Mutations in a helical minibinder against a plant lipid-transfer protein

A largely hydrophobic, helical surface poses a problem of fit: a binder must cover its nonpolar side chains while accommodating the polar and charged groups scattered among them. Here that surface belongs to a non-specific lipid-transfer protein from the Asteraceae, and the binder is a 63-residue minibinder that meets it with two helices. All structures and effects described are computed predictions, and none has been confirmed by experiment.

Target sequence: MDCFRLLWSVAIGLLLVSRRPVVYAAPSCTWVMPMLAPCLGYINGQEPSSLCCSAVESIKAMEKTKSDRMAICNCVKQATRLISYNPKRLPLLPKKCGVDLKFPPIGHDYDCKK

Starting binder sequence: SHHLQQALAFTAFSIIAIILEIEEERDRREEEGEDTEEPEEELAALYELLPEVMKELQEVMNQ

Predicted complex (target, then binder):
């Protein structure tokens, strides 16, 4: 275990979060992305944890309008640019969590206006 | 370690959120003709950092 790399990574993350003021109108990627952190194991092939499924439920509750749905969709779309993910698994997550939320196979060209 | 996995996942997704915020600011500055050097330097550092955090997370998850 490389304790130095762990401490360095955590310290940098905390510093960057504390240095950026949140200019916020809900829903925003500032809130959505950290909420989805428990789902990273699912993206990498594990089964979704209860905490991951709670985050999916919370995201469904945030979708009040079509504009909200488009904002969340664009946030997820932009995030998939930054990490490796399995596009076949992502649409299955809400169903595995028992949440009626549509996660289409989002790629860089997916149109969130639908 | 579950604690290490949780910390790395939170760090990774926080970095992602920060990148997206800075990319929006960079784009706003470009549209308005403002200097983009500062946000581009911040992004360059984060684009290097994020893969390192993801690599550590993957290694921990494979244990």
């Amino acid at each position: 275990m490389d304790c130095f790399r762990l401490l360095w990574s955590v310290a940098i993350g905390l510093l960057l979060v504390s240095r950026r003021p949140v200019v916020y109108a809900a829903p925003s990627c500032t809130w959505v992305m950290p909420m989805l952190a428990p789902c990273l194991g699912y993206i990498n092939g594990q089964e979704p944890s209860s905490l991951c499924c709670s985050a999916v439920e919370s995201i469904k509750a945030m979708e009040k309008t079509k504009s909200d749905r488009m904002a969340i969709c664009n946030c997820v779309k932009q995030a998939t640019r930054l990490i490796s993910y399995n596009p076949k698994r992502l649409p299955l997550l809400p169903k595995k969590c028992g949440v009626d939320l549509k996660f289409p196979p989002i790629g860089h060209d997916y149109d969130c206006k639908k | 370690s579950h604690h290490l996995q949780q910390a790395l996942a939170f760090t990774a997704f926080s970095i992602i959120a920060i990148i997206l915020e800075i990319e929006e600011e960079r784009d706003r500055r470009e549209e308005e003709g403002e200097d983009t050097e500062e946000p581009e330097e911040e992004l360059a550092a984060l684009y290097e950092l994020l893969p390192e955090v993801m690599k550590e997370l993957q290694e921990v998850m494979n244990q």

Each step is compared with the baseline, the best design up to that point. Mutations are always in the binder.

The first step mutates glutamate 21 to aspartate in the first helix, and the ranking is about the same. Glu21 hydrogen-bonds to target Thr30, whereas the shorter Asp21 lies against target Arg20 and forms a salt bridge with it. One polar interaction appears to substitute for another, and the starting design remains the baseline.

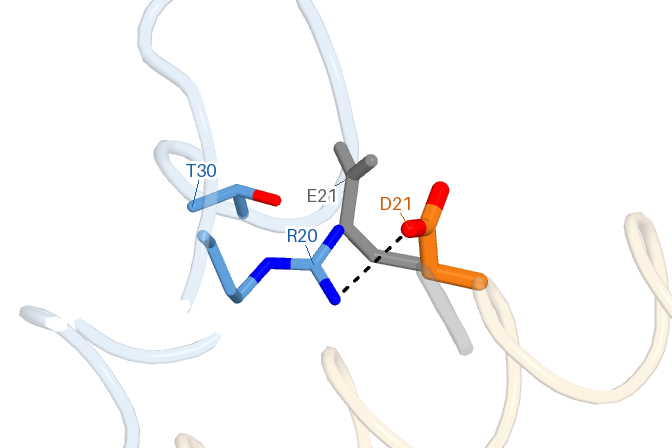
Glutamate 21 to aspartate near target Arg20 and Thr30, with the old side chain in gray, the new one in orange and target residues in blue. Throughout, dashed lines are the polar contacts of just the one model drawn; the text goes by what most predictions agree on, which may be fewer bonds.

Mutating phenylalanine 13 to lysine has a large negative predicted effect. The ring of Phe13 extends from the first helix onto target Met33, Leu36, Ala37 and Leu40, and the variant cannot be placed reliably on the target. A charged amine is probably costly to bury among these nonpolar side chains, so Phe13 stays.

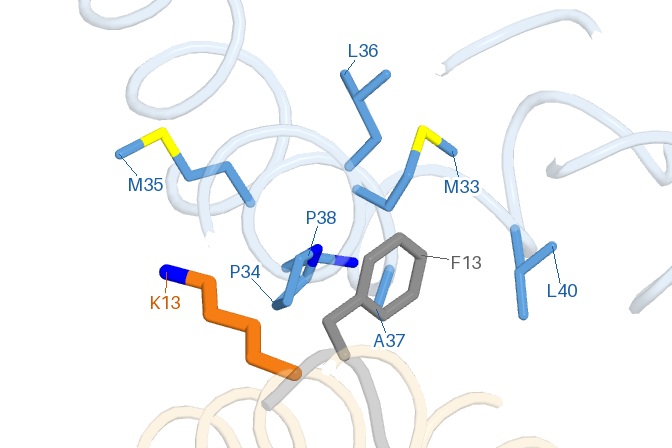
Phenylalanine 13 to lysine, with target residues including Met33, Leu36, Ala37 and Leu40.

Combining glutamate 21 to aspartate with glutamate 56 to alanine leaves the ranking essentially unchanged. Asp21 again trades target Thr30 for Arg20. In the second helix, Ala56 gives up the packing and salt bridge that Glu56 makes with target Arg5. Elsewhere, binder Glu42 pairs with target Arg20 and binder Leu49 meets target Ser9. These gains may offset the loss, and neither mutation is kept.

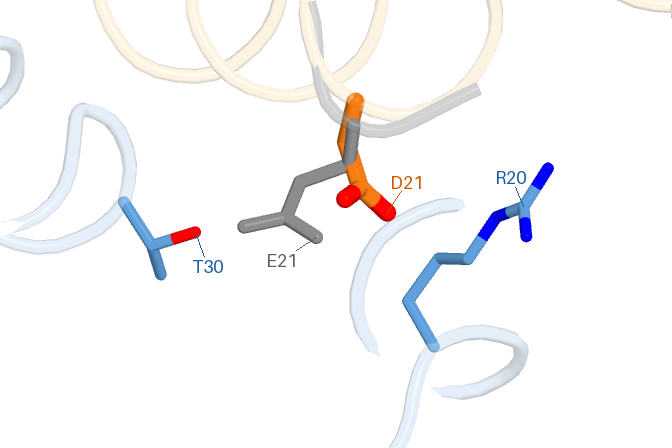
Glutamate 21 to aspartate in the double mutant, beside target Arg20 and Thr30.

For leucine 8 to serine, the predicted effect is neutral. Leu8, early in the first helix, rests against target Leu6, while the small polar serine finds no lasting partner. Binder Met61 also loses its contact with target Asn44. Neither contact seems to contribute much, and the baseline stands.

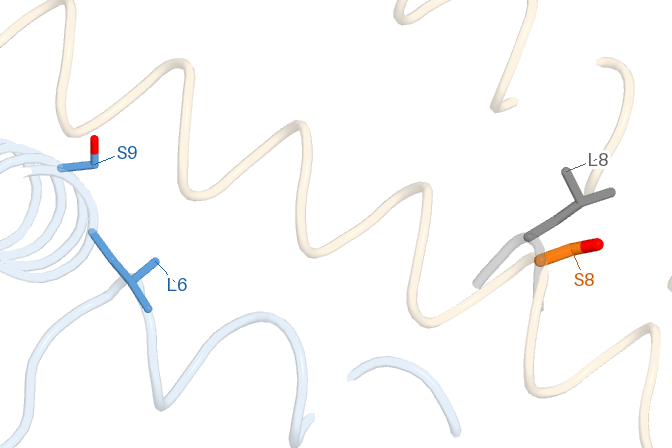
Leucine 8 to serine, with target Leu6 and Ser9.

Changing alanine 9 to tyrosine gives a design that ranks lower. The methyl group of Ala9 sits against target Ala37, and with tyrosine the arrangement of the complex becomes uncertain. Facing alanines let helices approach closely, so a plausible reading is that the aromatic ring lacks room. Alanine is retained.

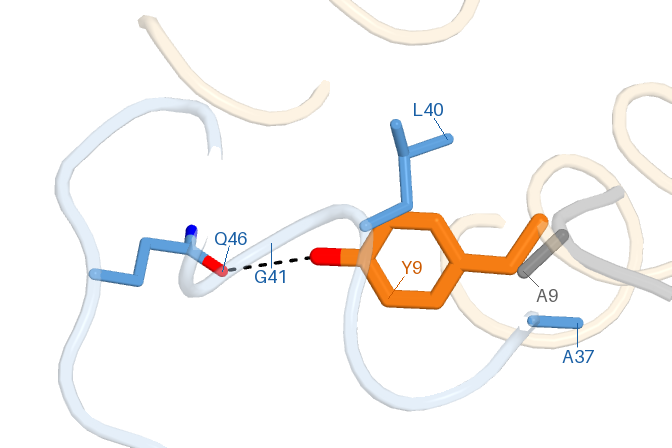
Alanine 9 to tyrosine, with target Ala37, Leu40, Gly41 and Gln46.

With glutamate 21 to asparagine, the design ranks level with the baseline. The hydrogen bond to target Thr30 gives way to glancing contact with target Val23, Ala26 and Thr30, while binder Glu42 gains a salt bridge to target Arg20. In this setting the charge at position 21 appears dispensable, or its loss is compensated. The mutation is set aside.

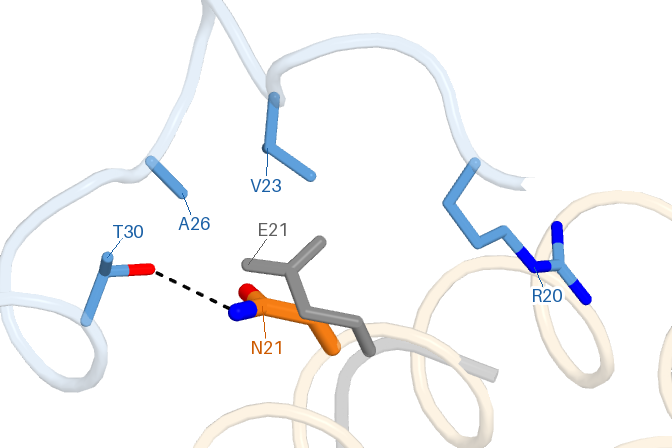
Glutamate 21 to asparagine, with target Arg20, Val23, Ala26 and Thr30.

Mutating glutamate 52 to isoleucine makes no appreciable difference to the ranking. Glu52, on the second helix, forms a salt bridge with target Arg5, and isoleucine makes no persistent contact in its place. Salt bridges often yield little when water competes for both charges, which may apply here. The baseline keeps Glu52.

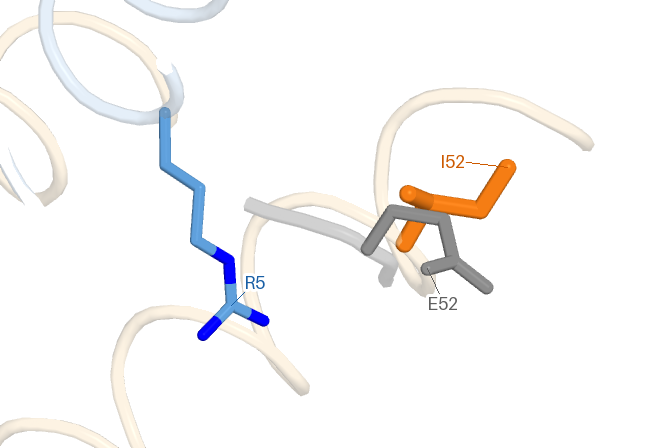
Glutamate 52 to isoleucine, beside target Arg5.

Methionine 54 to leucine, in the same helix, has a negligible predicted effect. Met54 lies against target Ile83, whereas the shorter, branched leucine only grazes target Leu82. Binder Phe13 picks up contact with target Ile83, perhaps keeping that side chain covered. Leucine is not adopted.

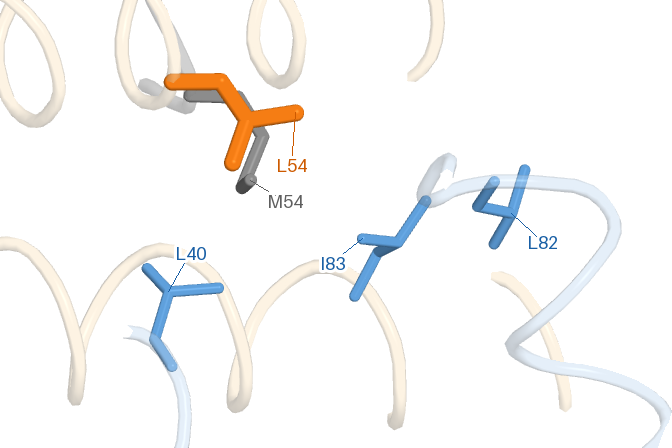
Methionine 54 to leucine, with target Leu40, Leu82 and Ile83.

The next step mutates alanine 17 to glycine, and the design ranks higher. Ala17 presses on target Met33, while Gly17 only brushes target Cys29, Thr30 and Met33. Its neighbours along the first helix gain packing, Leu20 against target Cys75 and Glu21 against target Thr30, although binder Ala9 and Met61 lose their packing on target Ala37 and Asn44, respectively. Glycine usually destabilizes a helix, but removing the methyl group may let this stretch settle closer to the target. The variant becomes the baseline.

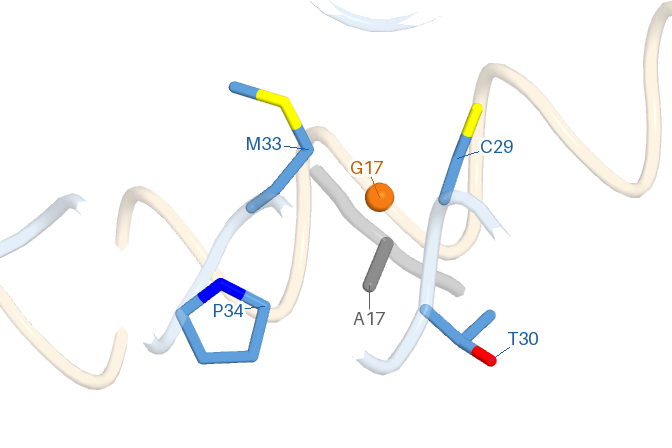
Alanine 17 to glycine, with target Cys29, Thr30, Met33 and Pro34.

On this baseline, leucine 49 to alanine ranks about equally. Leu49 reaches from the second helix to target Trp8 and Ile12, and alanine contacts target Ser9 instead. The larger hydrophobic contact apparently adds little, and the mutation is not carried forward.

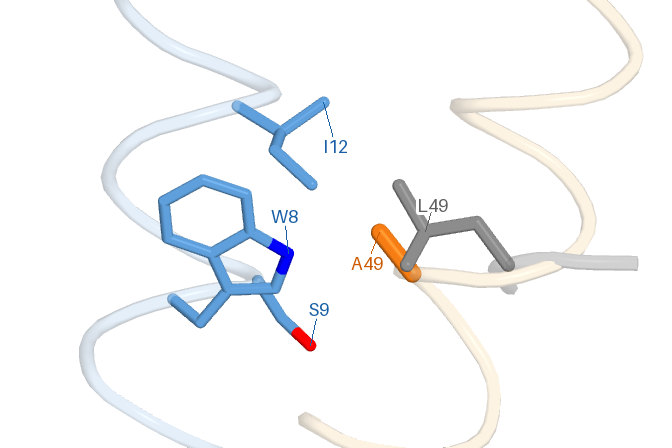
Leucine 49 to alanine, with target Trp8, Ser9 and Ile12.

Glutamate 52 to lysine and methionine 61 to glutamine, made together, leave the ranking much as it is. Lys52 loses the salt bridge to target Arg5. Met61 only skims target Leu40 and Asn44, and Gln61 keeps a faint contact with the latter. Binder Thr11 gains a hydrogen bond to the backbone of target Ser9 and binder Ile15 meets target Leu16, while binder Leu8 leaves target Leu6. The result again suggests that position 52 is tolerant. Neither mutation is retained.

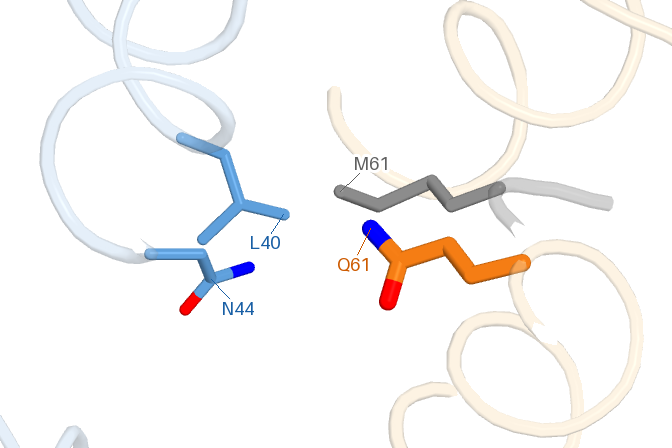
Methionine 61 to glutamine, with target Leu40 and Asn44.

Phenylalanine 13 to lysine, now in the presence of Gly17, ranks far lower. Here the ring contacts target Met33, Leu36, Ala37, Leu40 and Ile83, and its replacement again leaves no dependable model of the complex. This hydrophobic patch seems to suit a charged side chain poorly in either background, and Phe13 remains.

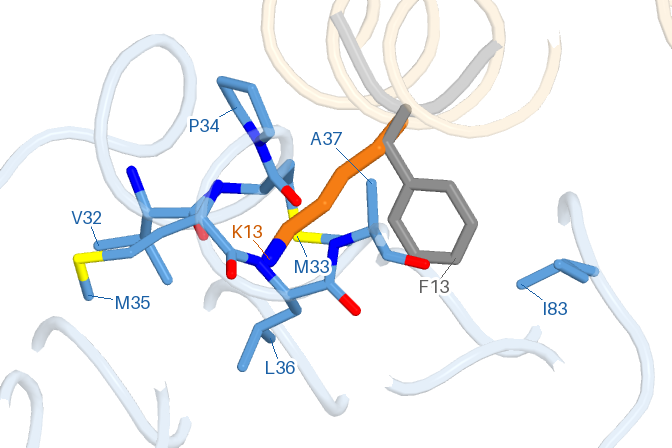
Phenylalanine 13 to lysine, with the variant laid onto the earlier design's pose, near target Met33, Leu36, Ala37 and Ile83.

When glutamate 21 to aspartate is made on the Gly17 baseline, the predicted effect is positive. Glu21 forms a salt bridge with target Arg20 and both touches and hydrogen-bonds to target Thr30. Asp21 instead hydrogen-bonds to target Ser28 and Thr30 and to the backbone of Cys29 and Thr30, while resting against Cys29. Farther away, binder Glu59 replaces Glu52 as a partner of target Arg5, and binder Leu8 loses target Leu6.

A short carboxylate is well suited to the exposed backbone amides at the start of a helix. The same mutation is neutral alongside Ala17, so its benefit depends on Gly17, probably because the closer approach brings those groups within reach. Asp21 joins the baseline.

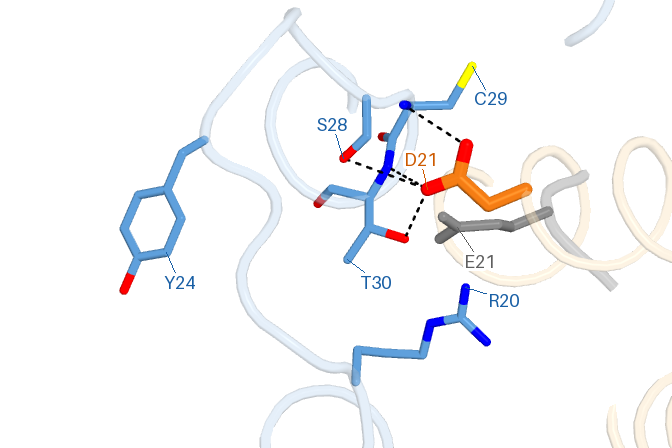
Glutamate 21 to aspartate, with target Arg20, Tyr24, Ser28, Cys29 and Thr30.

A step pairing alanine 12 to methionine with glutamate 42 to alanine ranks higher. Ala12 has no stable contact, and Met12 lightly touches target Ile83. Glu42 gives up a salt bridge with target Arg19, leaving Ala42 in marginal contact with target Ile12 and Leu16. The binder shifts, bringing its Phe10 onto target Ala37, its Ile18 onto target Gly13 and its Asp21 onto target Val17. Binder Leu4, Ile18 and Glu59 lose contact with target Leu6, Leu16 and Arg5, respectively. The slight contacts of the new side chains do not explain the gain, which may come from the repositioning. Neither mutation can be credited alone, and both are carried forward.

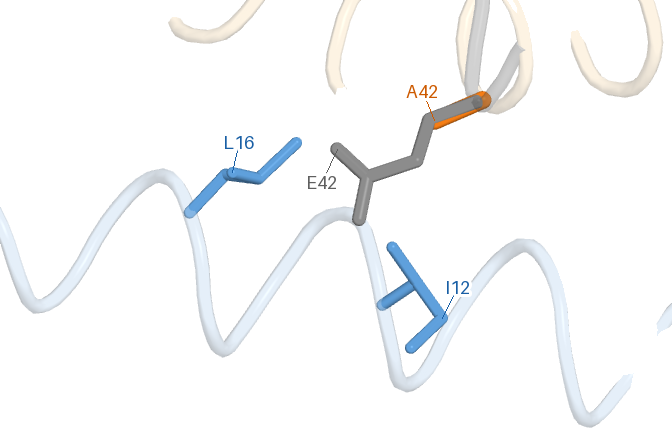
Glutamate 42 to alanine, with the old binder laid onto the new pose, near target Ile12 and Leu16.

Aspartate 21 to asparagine together with glutamate 25 to arginine has a negative predicted effect. The hydrogen bonds from Asp21 to target Ser28, Cys29 and Thr30 disappear, and Asn21 scarcely reaches Ser28 and Thr30. Glu25 has no regular partner, but Arg25 puts a positive charge near target Arg20. Binder Thr11 and Tyr47 gain target Val10 and Leu82, while binder Phe10 and Ile22 lose target Ala37 and Gly13. Lost hydrogen bonds, charge repulsion or both could be responsible, and the pair is discarded.

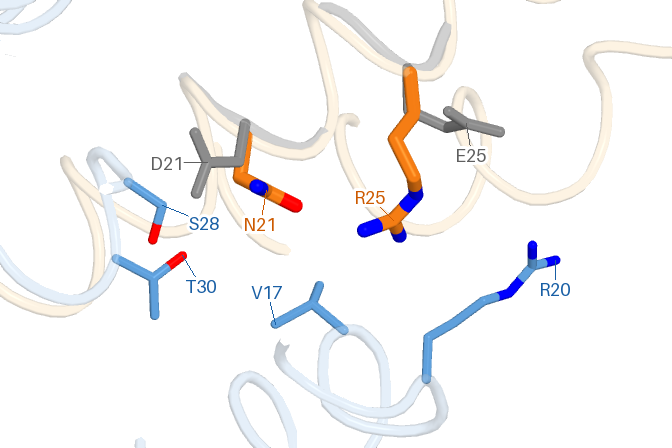
Aspartate 21 to asparagine and glutamate 25 to arginine, with the old binder laid onto the new pose, near target Val17, Arg20, Ser28 and Thr30.

Mutating leucine 20 to glycine lowers the ranking. Leu20 nestles among target Cys29, Cys75, Gln78, Ala79 and Leu82, of which glycine only grazes Gln78. The binder moves, and although its Tyr47 reaches target Leu82, its Phe10, Ile18 and Asp21 lose target Ala37, Gly13 and Val17. Removing the leucine probably leaves a hydrophobic hollow unfilled, so Leu20 is kept.

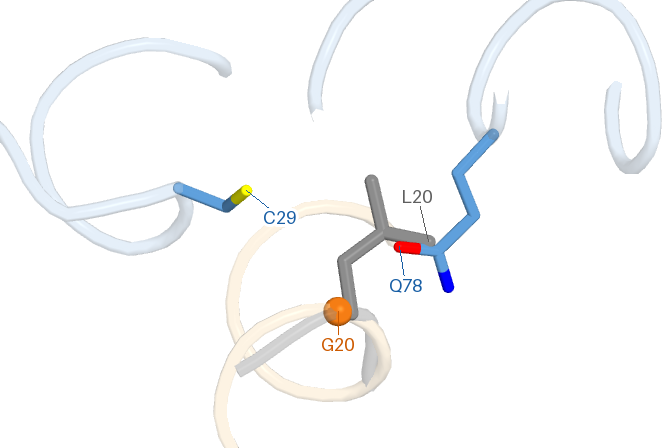
Leucine 20 to glycine, with the old binder laid onto the new pose, near target Cys29 and Gln78.

Glycine 17 to glutamine, combined with leucine 49 to isoleucine, ranks far lower. In the baseline, Gly17 lies just against target Cys29, Thr30 and Met33, and Leu49 contacts target Leu6. The variant has no well-defined placement and is dropped. Crowding by glutamine is the likelier cause, given the earlier tolerance of alanine at position 49, but the step does not separate the mutations.

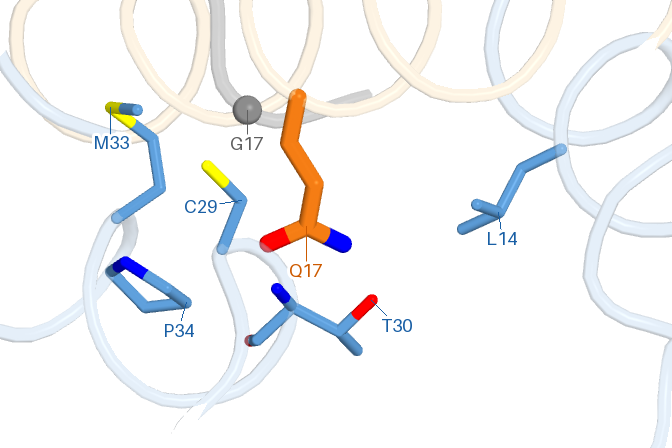
Glycine 17 to glutamine, with target Leu14, Cys29, Thr30, Met33 and Pro34.

For glycine 17 to tryptophan with leucine 57 to tryptophan, the predicted effect is strongly negative. One indole replaces the glycine facing target Cys29, Thr30 and Met33, and the other replaces a second-helix leucine that rests on target Leu40. No trustworthy arrangement emerges. Either ring could hold the proteins apart, and the baseline is unchanged.

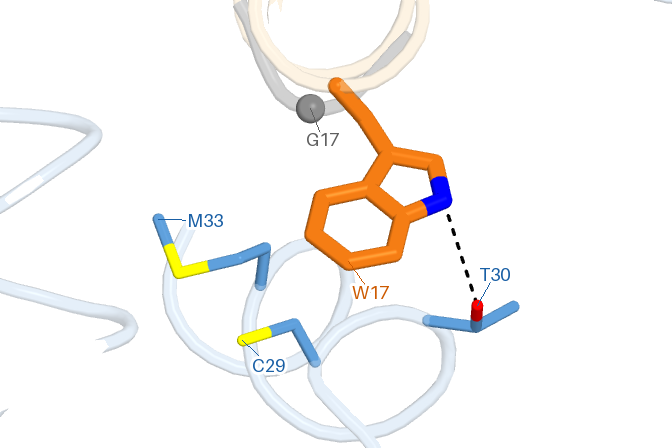
Glycine 17 to tryptophan, with target Cys29, Thr30 and Met33.

The best design overall carries Met12, Gly17, Asp21 and Ala42. It ranks far higher than the starting design, and its interface is predicted with confidence.

Final binder sequence: SHHLQQALAFTMFSIIGIILDIEEERDRREEEGEDTEEPEEALAALYELLPEVMKELQEVMNQ

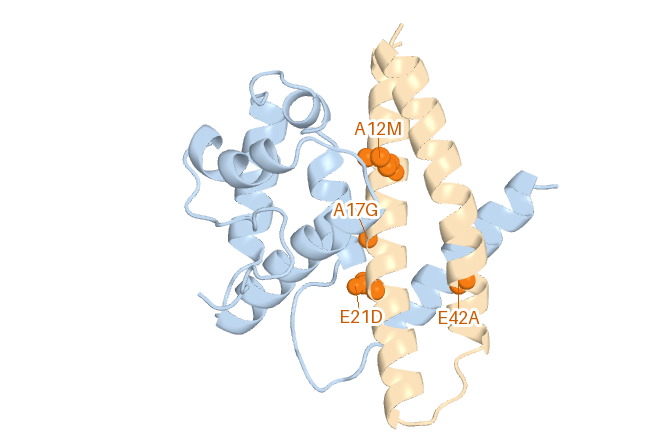
The whole final complex, with the target in pale blue, the binder in pale orange and side chains that differ from the start as orange spheres.

Against this target, the predictions favor a hydrophobic face on the binder's first helix. Phe13 covers target Met33, Leu36, Ala37 and Ile43, and Leu20 fills the space around target Cys29, Cys75 and Leu82. Beside them, the preferred combination is glycine at position 17 with aspartate at position 21, whose carboxylate hydrogen-bonds to the target from Ser28 to Thr30. Met12 and Ala42 are favored as a pair. Binder Phe10, Ile16, Ile18, Ile19 and Ile22 extend the modelled packing, and binder Glu23 and Glu38 pair with target Arg81 and Arg19, although these positions are untested. Leu49, Leu50, Met54 and Leu57 add nonpolar contact from the binder's second helix.

The predictions are largely indifferent to salt bridges with target Arg5 and to the single mutations tried at binder positions 8, 49 and 54. They disfavor lysine at position 13, a bulky ring at position 9 and removal of the side chain at position 20. On the less direct evidence of paired mutations, they also favor keeping large residues out of position 17, retaining the carboxylate at position 21 and avoiding positive charge near target Arg20.